# Side-chain replacements in a nanobody against a Caulobacter helix-turn-helix protein

The target is a helix-turn-helix domain-containing protein from Caulobacter.

Target sequence: MTSRLPGILGEIEDVAGTEAALQLARERGGTEMKFSGRPGGALARIVGDTAAAKITELLGTEKYCIPMATVRGERARREAAAQLVAKGFSTAKAALTVGVHQRTVERLRSPSKPMSKEPKLPGFDD

Starting nanobody (numbered sequentially, like the target): DVQLQASGGGSVQAGGSLRLSCVASQNIFGGSLLGWYRQVPGSQRERVALIYGRRTRYAGSVEGRFTISRDNAKNSIYLQMNNLKPEDSAVYYCRAISEHDYWGQGTQVTVSS

The two are predicted to dock like this:
Amino acid sequence: MTSRLPGILGEIEDVAGTEAALQLARERGGTEMKFSGRPGGALARIVGDTAAAKITELLGTEKYCIPMATVRGERARREAAAQLVAKGFSTAKAALTVGVHQRTVERLRSPSKPMSKEPKLPGFDD
Amino acid sequence: DVQLQASGGGSVQAGGSLRLSCVASQNIFGGSLLGWYRQVPGSQRERVALIYGRRTRYAGSVEGRFTISRDNAKNSIYLQMNNLKPEDSAVYYCRAISEHDYWGQGTQVTVSS
């Protein structure tokens, strides 16, 4: 398995480049966004007119949930999710944050050890 | 829990046809980006076909030979593969992207010359 950005960010990287995918994650991660290929539209203001056209050629103009994290590779994402849960994040929030299915995060939880008091993660808004 | 179950693979002579199926355990295909990908050992997975709404996209190497379709009532997507070539041999995976990214387990397609 190649080291890909999570969900639609991997698809966006393939057609519009890494910088566009990372910029979109930075600006809209954790939110839903309706894509538009129009010059000057919401997507184009984030990634540029050319990238927005390429992205919508591939993905269309529907509403997509933008992954918050940009950790590459399924194993690394599972590890990141485990760290978030250990720090007190819900399994639903951890899964959305790192771009994995919630069931995957639920399997990572260990009920045999109480979690520490939650510290804030540097660089995360939630 | 959502699971995608891919089937329909097998062995076929060059020029033959196969139809792949992928069924979801829950109704998740509405509003999702759906597709088929394939992988040869040692290589990255490559995009073969995508469908969203009425719009389809294909890899150049399969355009005109492969057709993706869906049946929302059966929670299924399909890949009709015609005029198969040895280079189409791979494990084929179905995928659904919505709030989450779901992958099927894969089905092997082997095309003999």

Every structure here, and every gain, loss or tie, is a computational estimate rather than a measurement.

## Trial 1: p.Tyr52Trp

Tyr52, in the binder's CDR2 loop, rests against target Glu62 and is replaced by the larger tryptophan. The variant is predicted to bind less strongly. It has no reliable bound structure, so a poor fit for the double ring is only a guess. The starting design remains the incumbent, the best so far.

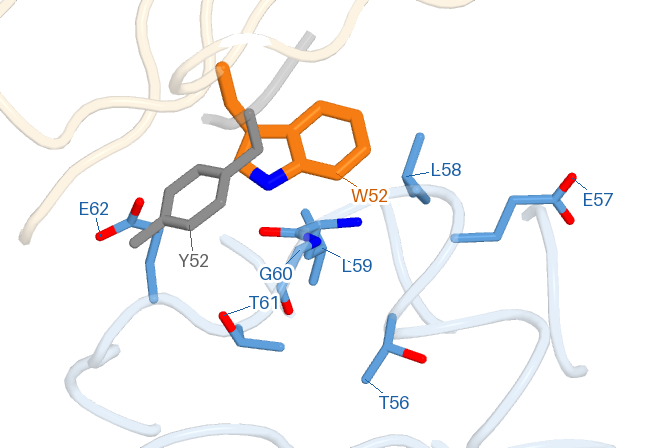
The p.Tyr52Trp replacement beside target Thr56 through Glu62, with the old side chain gray, the new one orange and target residues blue. Here and below, any dashes link polar atoms that lie close in one sampled model; a bond that most other predictions lack is treated as absent in the text.

## Trial 2: p.Leu33Ala and p.Tyr52His

Two binder side chains shrink: Leu33 in CDR1, which touches target Leu59, and Tyr52, which touches target Glu62. With this pair, predicted binding worsens. No dependable pose emerges. Losing hydrophobic surface may matter, but neither replacement can be blamed individually.

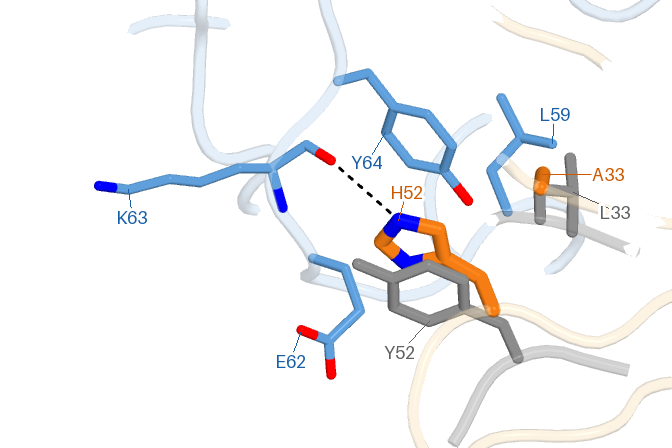
The p.Leu33Ala and p.Tyr52His replacements with target Leu59, Glu62, Lys63 and Tyr64.

## Trial 3: p.Arg57Ile

Binder Arg57, in CDR2, forms a salt bridge with the target's own Glu57. With isoleucine in its place, the predicted direction for binding is downward. The variant's placement is uncertain, but a short, nonpolar side chain plausibly suits this acidic spot less well than a long, polar one.

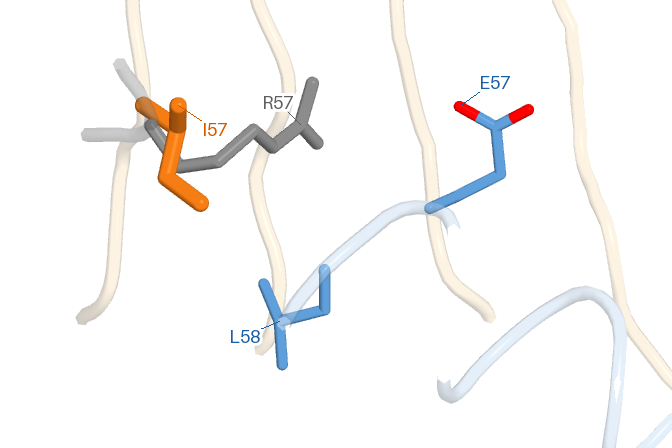
The p.Arg57Ile replacement near target Glu57 and Leu58.

## Trial 4: p.Tyr52His and p.Glu99Trp

Histidine again replaces binder Tyr52 beside target Glu62, while tryptophan replaces CDR3's Glu99, which only grazes target Cys65. This variant is predicted to bind more strongly and becomes the incumbent.

The nanobody shifts. Its His52 meets target Glu62 and Tyr64, its Trp99 lies against target Gly30, Thr31, Cys65 and Leu96, and its Arg55 picks up target Gly60. The broad indole ring may help by covering strand surface that glutamate left unused, though the credit belongs to the pair.

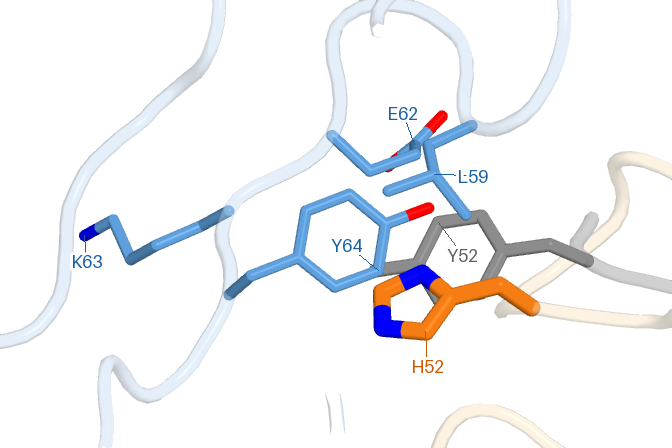
The p.Tyr52His replacement with target Leu59, Glu62, Lys63 and Tyr64.

## Trial 5: p.Ile97Leu

In the incumbent, CDR3's Ile97 sits against target Gly7. When it becomes leucine, predicted binding improves, and the replacement is carried forward. Leu97 keeps that contact and also reaches target Ile8. Moving the branch one carbon farther from the backbone seems to give a better fit against this hydrophobic helix residue.

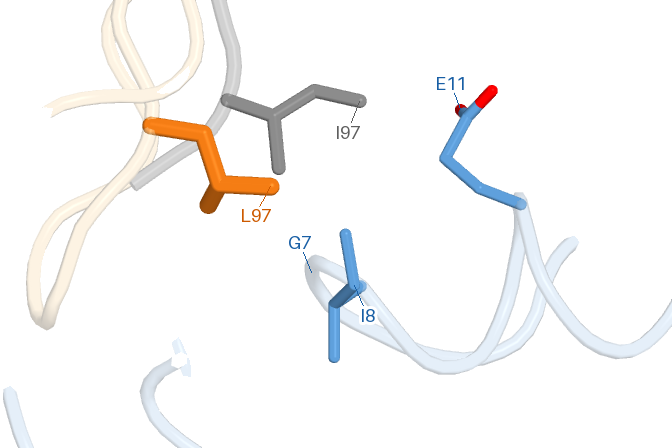
The p.Ile97Leu replacement beside target Gly7, Ile8 and Glu11.

## Trial 6: p.Arg95Thr

Binder Arg95, in CDR3, makes a salt bridge with target Glu11 and a hydrogen bond to the backbone of target Gly7. Threonine here sends predicted binding sharply downward.

Thr95 finds no lasting partner, and the nanobody moves. Some packing appears elsewhere, but binder His52 loses its hydrogen bond to target Tyr64, and binder Arg55 loses those to the backbone of target Glu57 and Leu58. Arginine's reach and charge may therefore help position the whole binder.

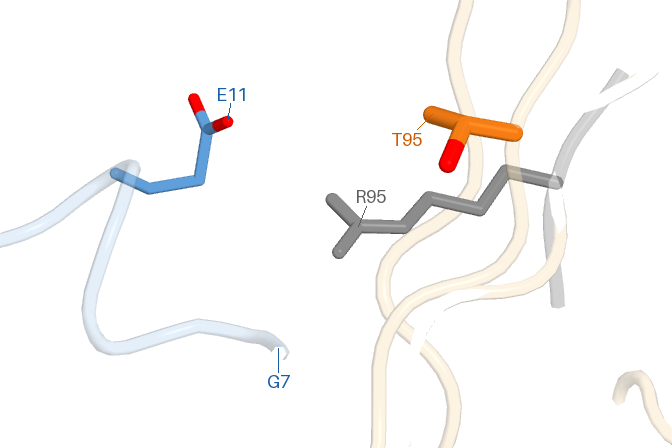
The p.Arg95Thr replacement with target Gly7 and Glu11.

## Trial 7: p.Arg95Lys

Lysine now replaces binder Arg95, keeping a positive charge at the position that contacts target Gly7 and Glu11. The variant is expected to bind much less strongly. Its bound arrangement is unresolved, but charge alone appears insufficient. Arginine's flat guanidinium group offers a hydrogen-bonding geometry that lysine's single amine cannot copy.

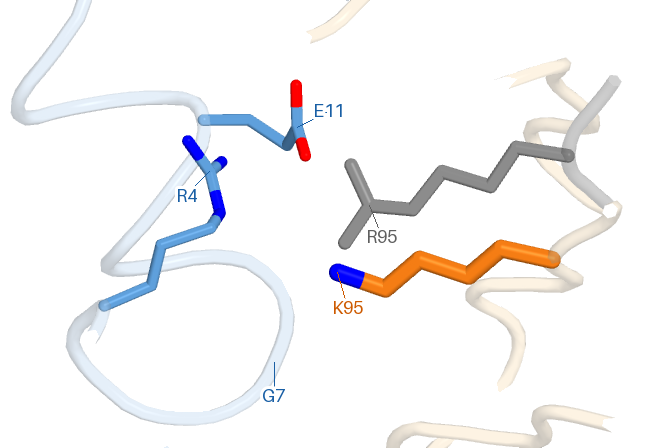
The p.Arg95Lys replacement near target Arg4, Gly7 and Glu11.

## Trial 8: p.Ser98Val

Binder Ser98, in CDR3, makes only glancing contact with target Cys65. On changing it to valine, computed binding worsens greatly. There is no trustworthy pose, and so faint a contact does not explain the loss. A branched side chain might disturb the loop between binder Leu97 and Trp99.

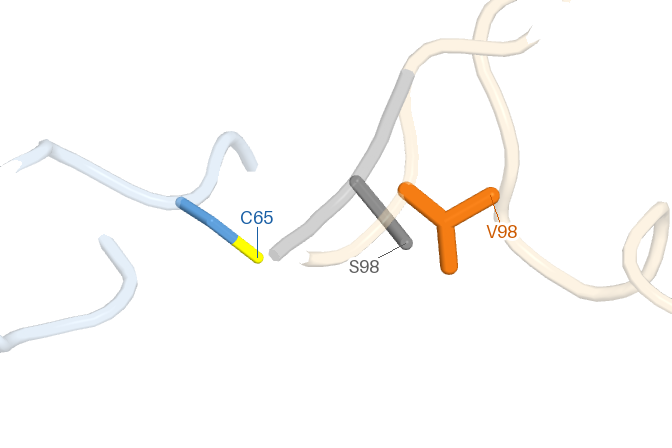
The p.Ser98Val replacement laid onto the incumbent's pose, beside target Cys65.

## Trial 9: p.Arg95Gln

Glutamine, polar but neutral, replaces the binder arginine that holds target Glu11 and the Gly7 backbone. The prediction for binding moves steeply downward. The variant cannot be placed with confidence. Glutamine can donate hydrogen bonds, but it is shorter and cannot form a salt bridge, which probably counts against it.

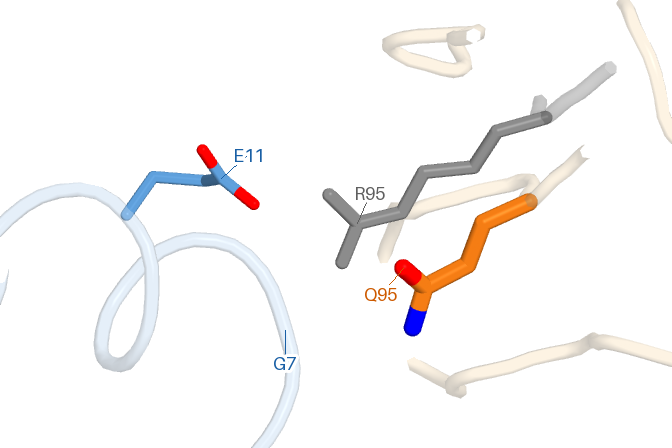
The p.Arg95Gln replacement with target Gly7 and Glu11.

## Trial 10: p.Arg55Phe

Binder Arg55, in CDR2, hydrogen-bonds to the backbone of target Glu57 and Leu58 and touches Gly60. The phenylalanine variant is predicted to bind more strongly and takes over as the incumbent.

Phe55 spreads across target Leu58, Leu59, Gly60 and Glu62, where a helix runs into a loop. Binder His52 trades its hydrogen bond to target Tyr64 for one to the Lys63 backbone, and binder Arg57 loses its salt bridge with target Glu57. Aromatic packing on this leucine-rich patch apparently outweighs the polar contacts given up.

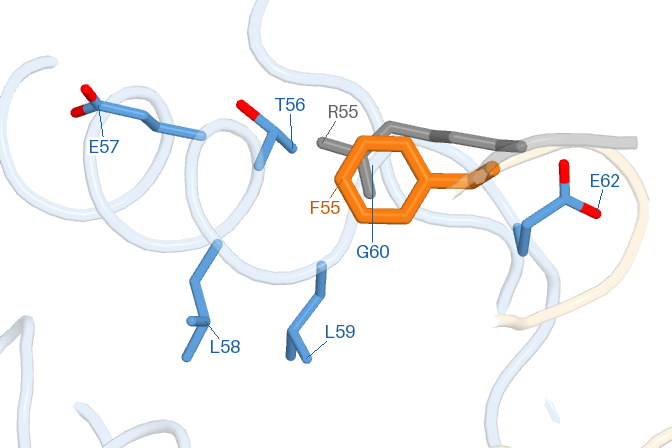
The p.Arg55Phe replacement beside target Thr56 through Gly60 and Glu62.

## Trial 11: p.Leu33Ile and p.Ser98His

Binder Leu33, now against target Tyr64, becomes isoleucine, and binder Ser98, at the edge of target Cys65, becomes histidine. For this combination, modelled binding worsens markedly.

In a shifted pose, Ile33 touches target Ile8 and Tyr64, and His98 rests on target Cys65. However, binder Trp99 loses target Thr31 and Glu32, binder Tyr37 stops packing against target Glu11, and binder Arg95 nears the positively charged target Arg4. The new contacts seem to cost more valuable ones, though the two replacements' effects cannot be separated.

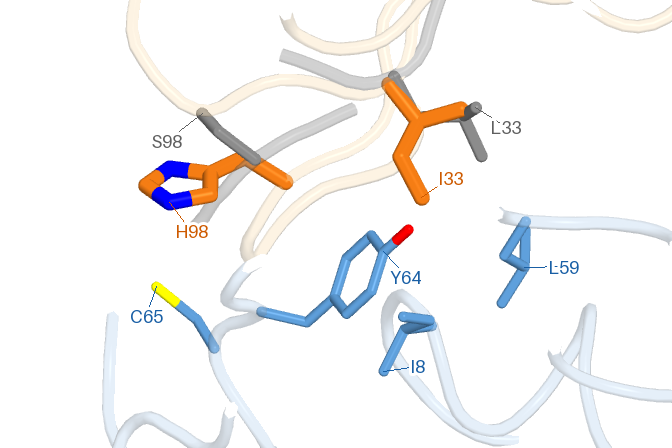
The p.Leu33Ile and p.Ser98His replacements with target Ile8, Leu59, Tyr64 and Cys65.

## Trial 12: p.Arg95Gly

Glycine removes the side chain of binder Arg95, the salt-bridge partner of target Glu11. The computed direction for binding is strongly downward. Gly95 makes no stable contact, and as the binder shifts, its Leu97 slides from target Ile8 to Glu11. This again suggests that arginine keeps its neighbours in register.

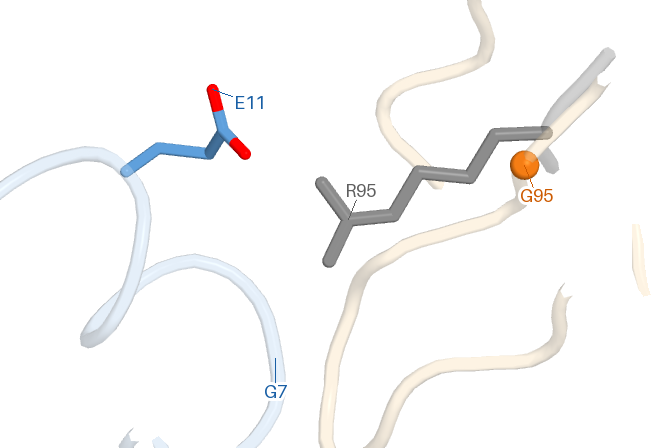
The p.Arg95Gly replacement near target Gly7 and Glu11.

## Trial 13: p.Arg95Phe

Phenylalanine puts a bulky ring where binder Arg95 pairs with target Glu11. The variant is predicted to bind far less strongly. Phe95 has no consistent contact with the target, and in the altered pose binder Leu97 leaves target Ile8 while framework Arg45 meets the like-charged target Arg4. Bulk appears to be no substitute for pairing with the carboxylate.

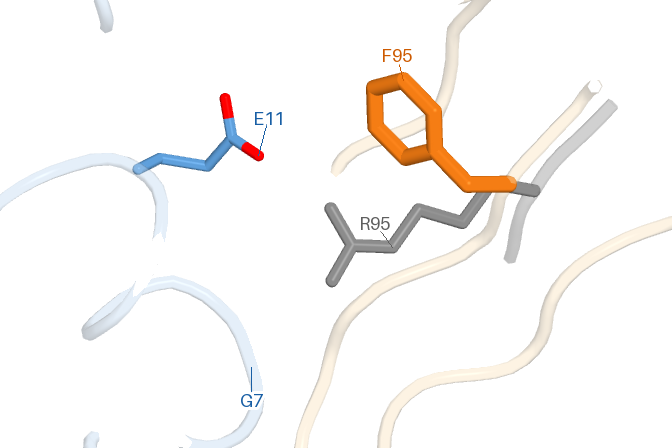
The p.Arg95Phe replacement with target Gly7 and Glu11.

## Trial 14: p.Leu50Gly

Binder Leu50, in CDR2, nestles against target Leu58. With glycine there, predicted binding worsens severely. No reliable complex is available to inspect, but removing the side chain would erase a leucine-to-leucine contact and could also loosen the binder's backbone.

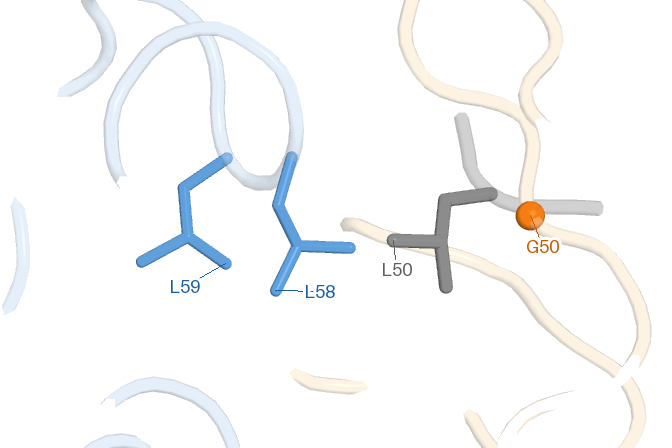
The p.Leu50Gly replacement beside target Leu58 and Leu59.

## Trial 15: p.Arg54Tyr

Tyrosine replaces CDR2's Arg54, which only brushes target Glu62. Predicted binding shows no clear movement either way, and the incumbent keeps its arginine. Tyr54 is just as marginal a neighbour of Glu62, so this position probably contributes little to the interface.

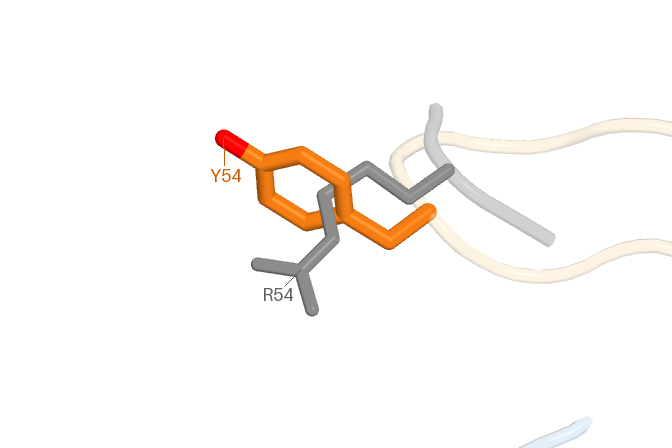
The p.Arg54Tyr replacement, with no target residue near enough to be drawn.

## Trial 16: p.Ser98Val

Valine is tried again at binder Ser98, still barely in reach of target Cys65, this time in the design carrying Phe55. The variant is expected to bind much less strongly.

Val98 itself hardly meets Cys65. Binder Trp99 gains target Leu96 but loses Thr31 and Glu32, binder Tyr37 loses its packing against target Glu11, and binder Arg95 approaches target Arg4. Binder Arg57 regains its salt bridge. The losses echo trial 11 and suggest that position 98 acts indirectly, through the shape of CDR3.

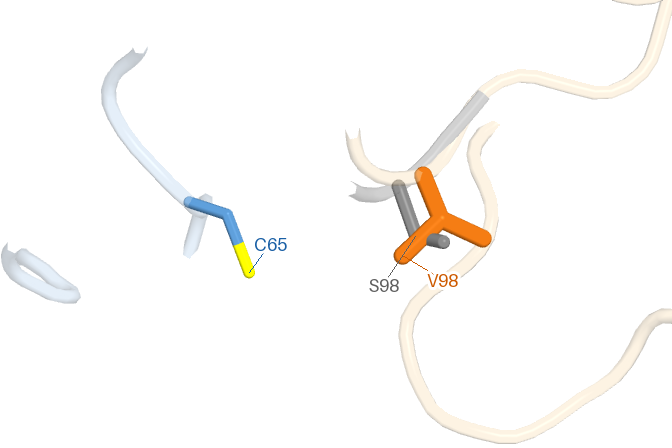
The p.Ser98Val replacement beside target Cys65.

## Trial 17: p.Arg95Lys and p.Ser98Asp

Lysine replaces binder Arg95 opposite target Glu11, and aspartate replaces binder Ser98 on the fringe of target Cys65. With both in place, computed binding worsens greatly.

Lys95 keeps the salt bridge but lies near target Arg4, a possible source of repulsion. Asp98 has no steady partner, and binder Trp99 loses target Glu32. Either replacement could contribute, but preserving the salt bridge is not enough to protect this variant.

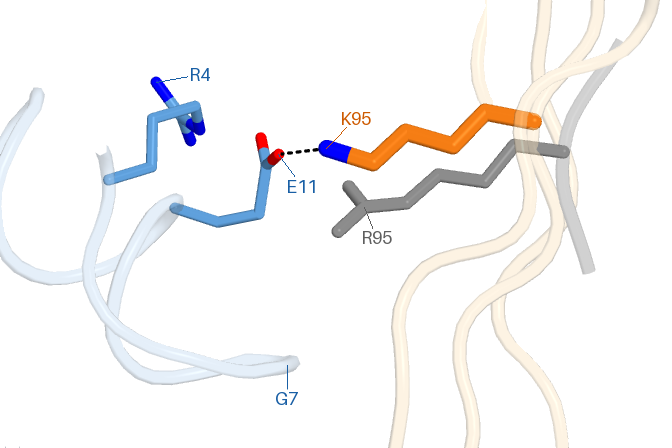
The p.Arg95Lys replacement with target Arg4, Gly7 and Glu11.

## Trial 18: p.His100Asn

Binder His100, in CDR3, leans on target His101 and is changed to asparagine. Predicted binding stays about level, so the incumbent stands. Asn100 keeps the contact and adds a hydrogen bond to His101, while framework Gln44 touches target Met1. The new bond may merely repay the cost of displacing water.

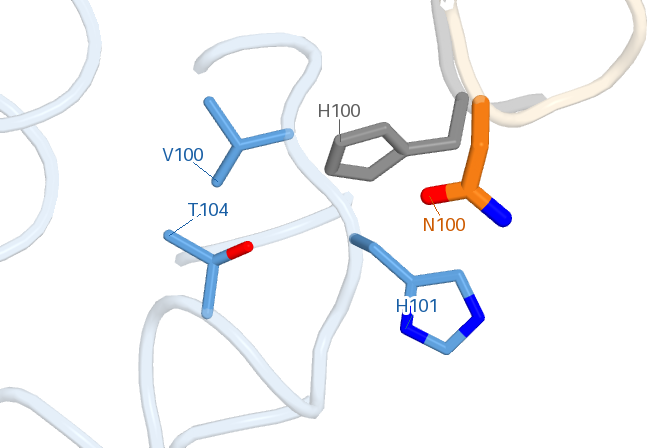
The p.His100Asn replacement near target Val100, His101 and Thr104.

## Trial 19: p.Ser98Pro

Proline takes the place of binder Ser98, which skims target Cys65. The variant is predicted to bind far less strongly. It yields no convincing pose. Proline restricts the backbone and removes an amide hydrogen, either of which might distort CDR3.

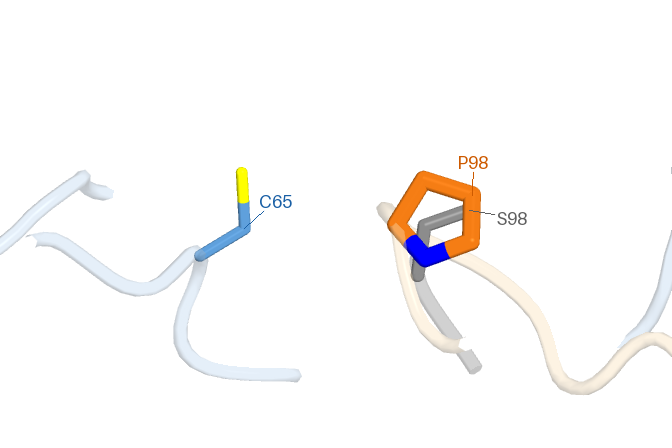
The p.Ser98Pro replacement beside target Cys65.

## The resulting design

The best design overall is the incumbent from trial 10, carrying p.Tyr52His, p.Arg55Phe, p.Ile97Leu and p.Glu99Trp. It is predicted to bind far better than the starting nanobody, and its interface is modelled with confidence.

Final sequence: DVQLQASGGGSVQAGGSLRLSCVASQNIFGGSLLGWYRQVPGSQRERVALIHGRFTRYAGSVEGRFTISRDNAKNSIYLQMNNLKPEDSAVYYCRALSWHDYWGQGTQVTVSS

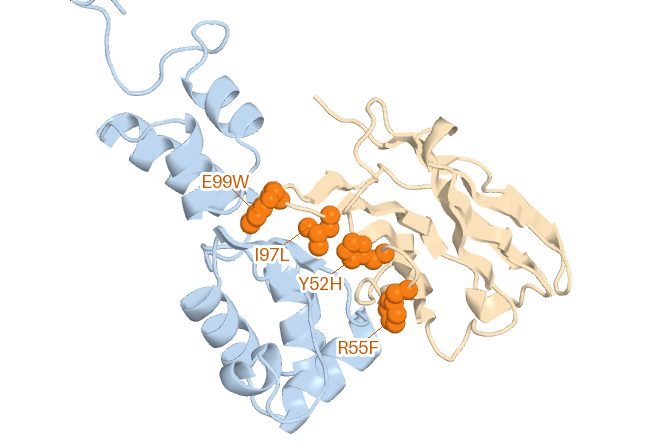
The whole final complex, with the target pale blue, the binder pale orange and the side chains that differ from the start as orange spheres.

## What this target wants from a binder

The predictions favor arginine at binder position 95, paired with target Glu11. Threonine, glutamine, glycine, phenylalanine and even lysine all fare much worse. Framework Tyr37 and Arg47 also engage that glutamate, although neither is varied here.

Around this polar anchor, the models favor hydrophobic and aromatic packing. In CDR2, that means Leu50 against target Leu58 and Phe55 across target Leu58 to Gly60. In CDR3, it means Leu97 against target Gly7 and Ile8. Binder Trp99, on the target strands around Thr31 and Cys65, and binder His52, beside target Glu62 and Tyr64, are supported as a pair.

The predictions also favor keeping the small serine at binder position 98, even though it scarcely touches the target. They argue against valine or proline there, glycine at 50 and, at least in the starting design, tryptophan at 52 or isoleucine at 57. Binder positions 54 and 100 look more forgiving, each tolerating the one replacement tried.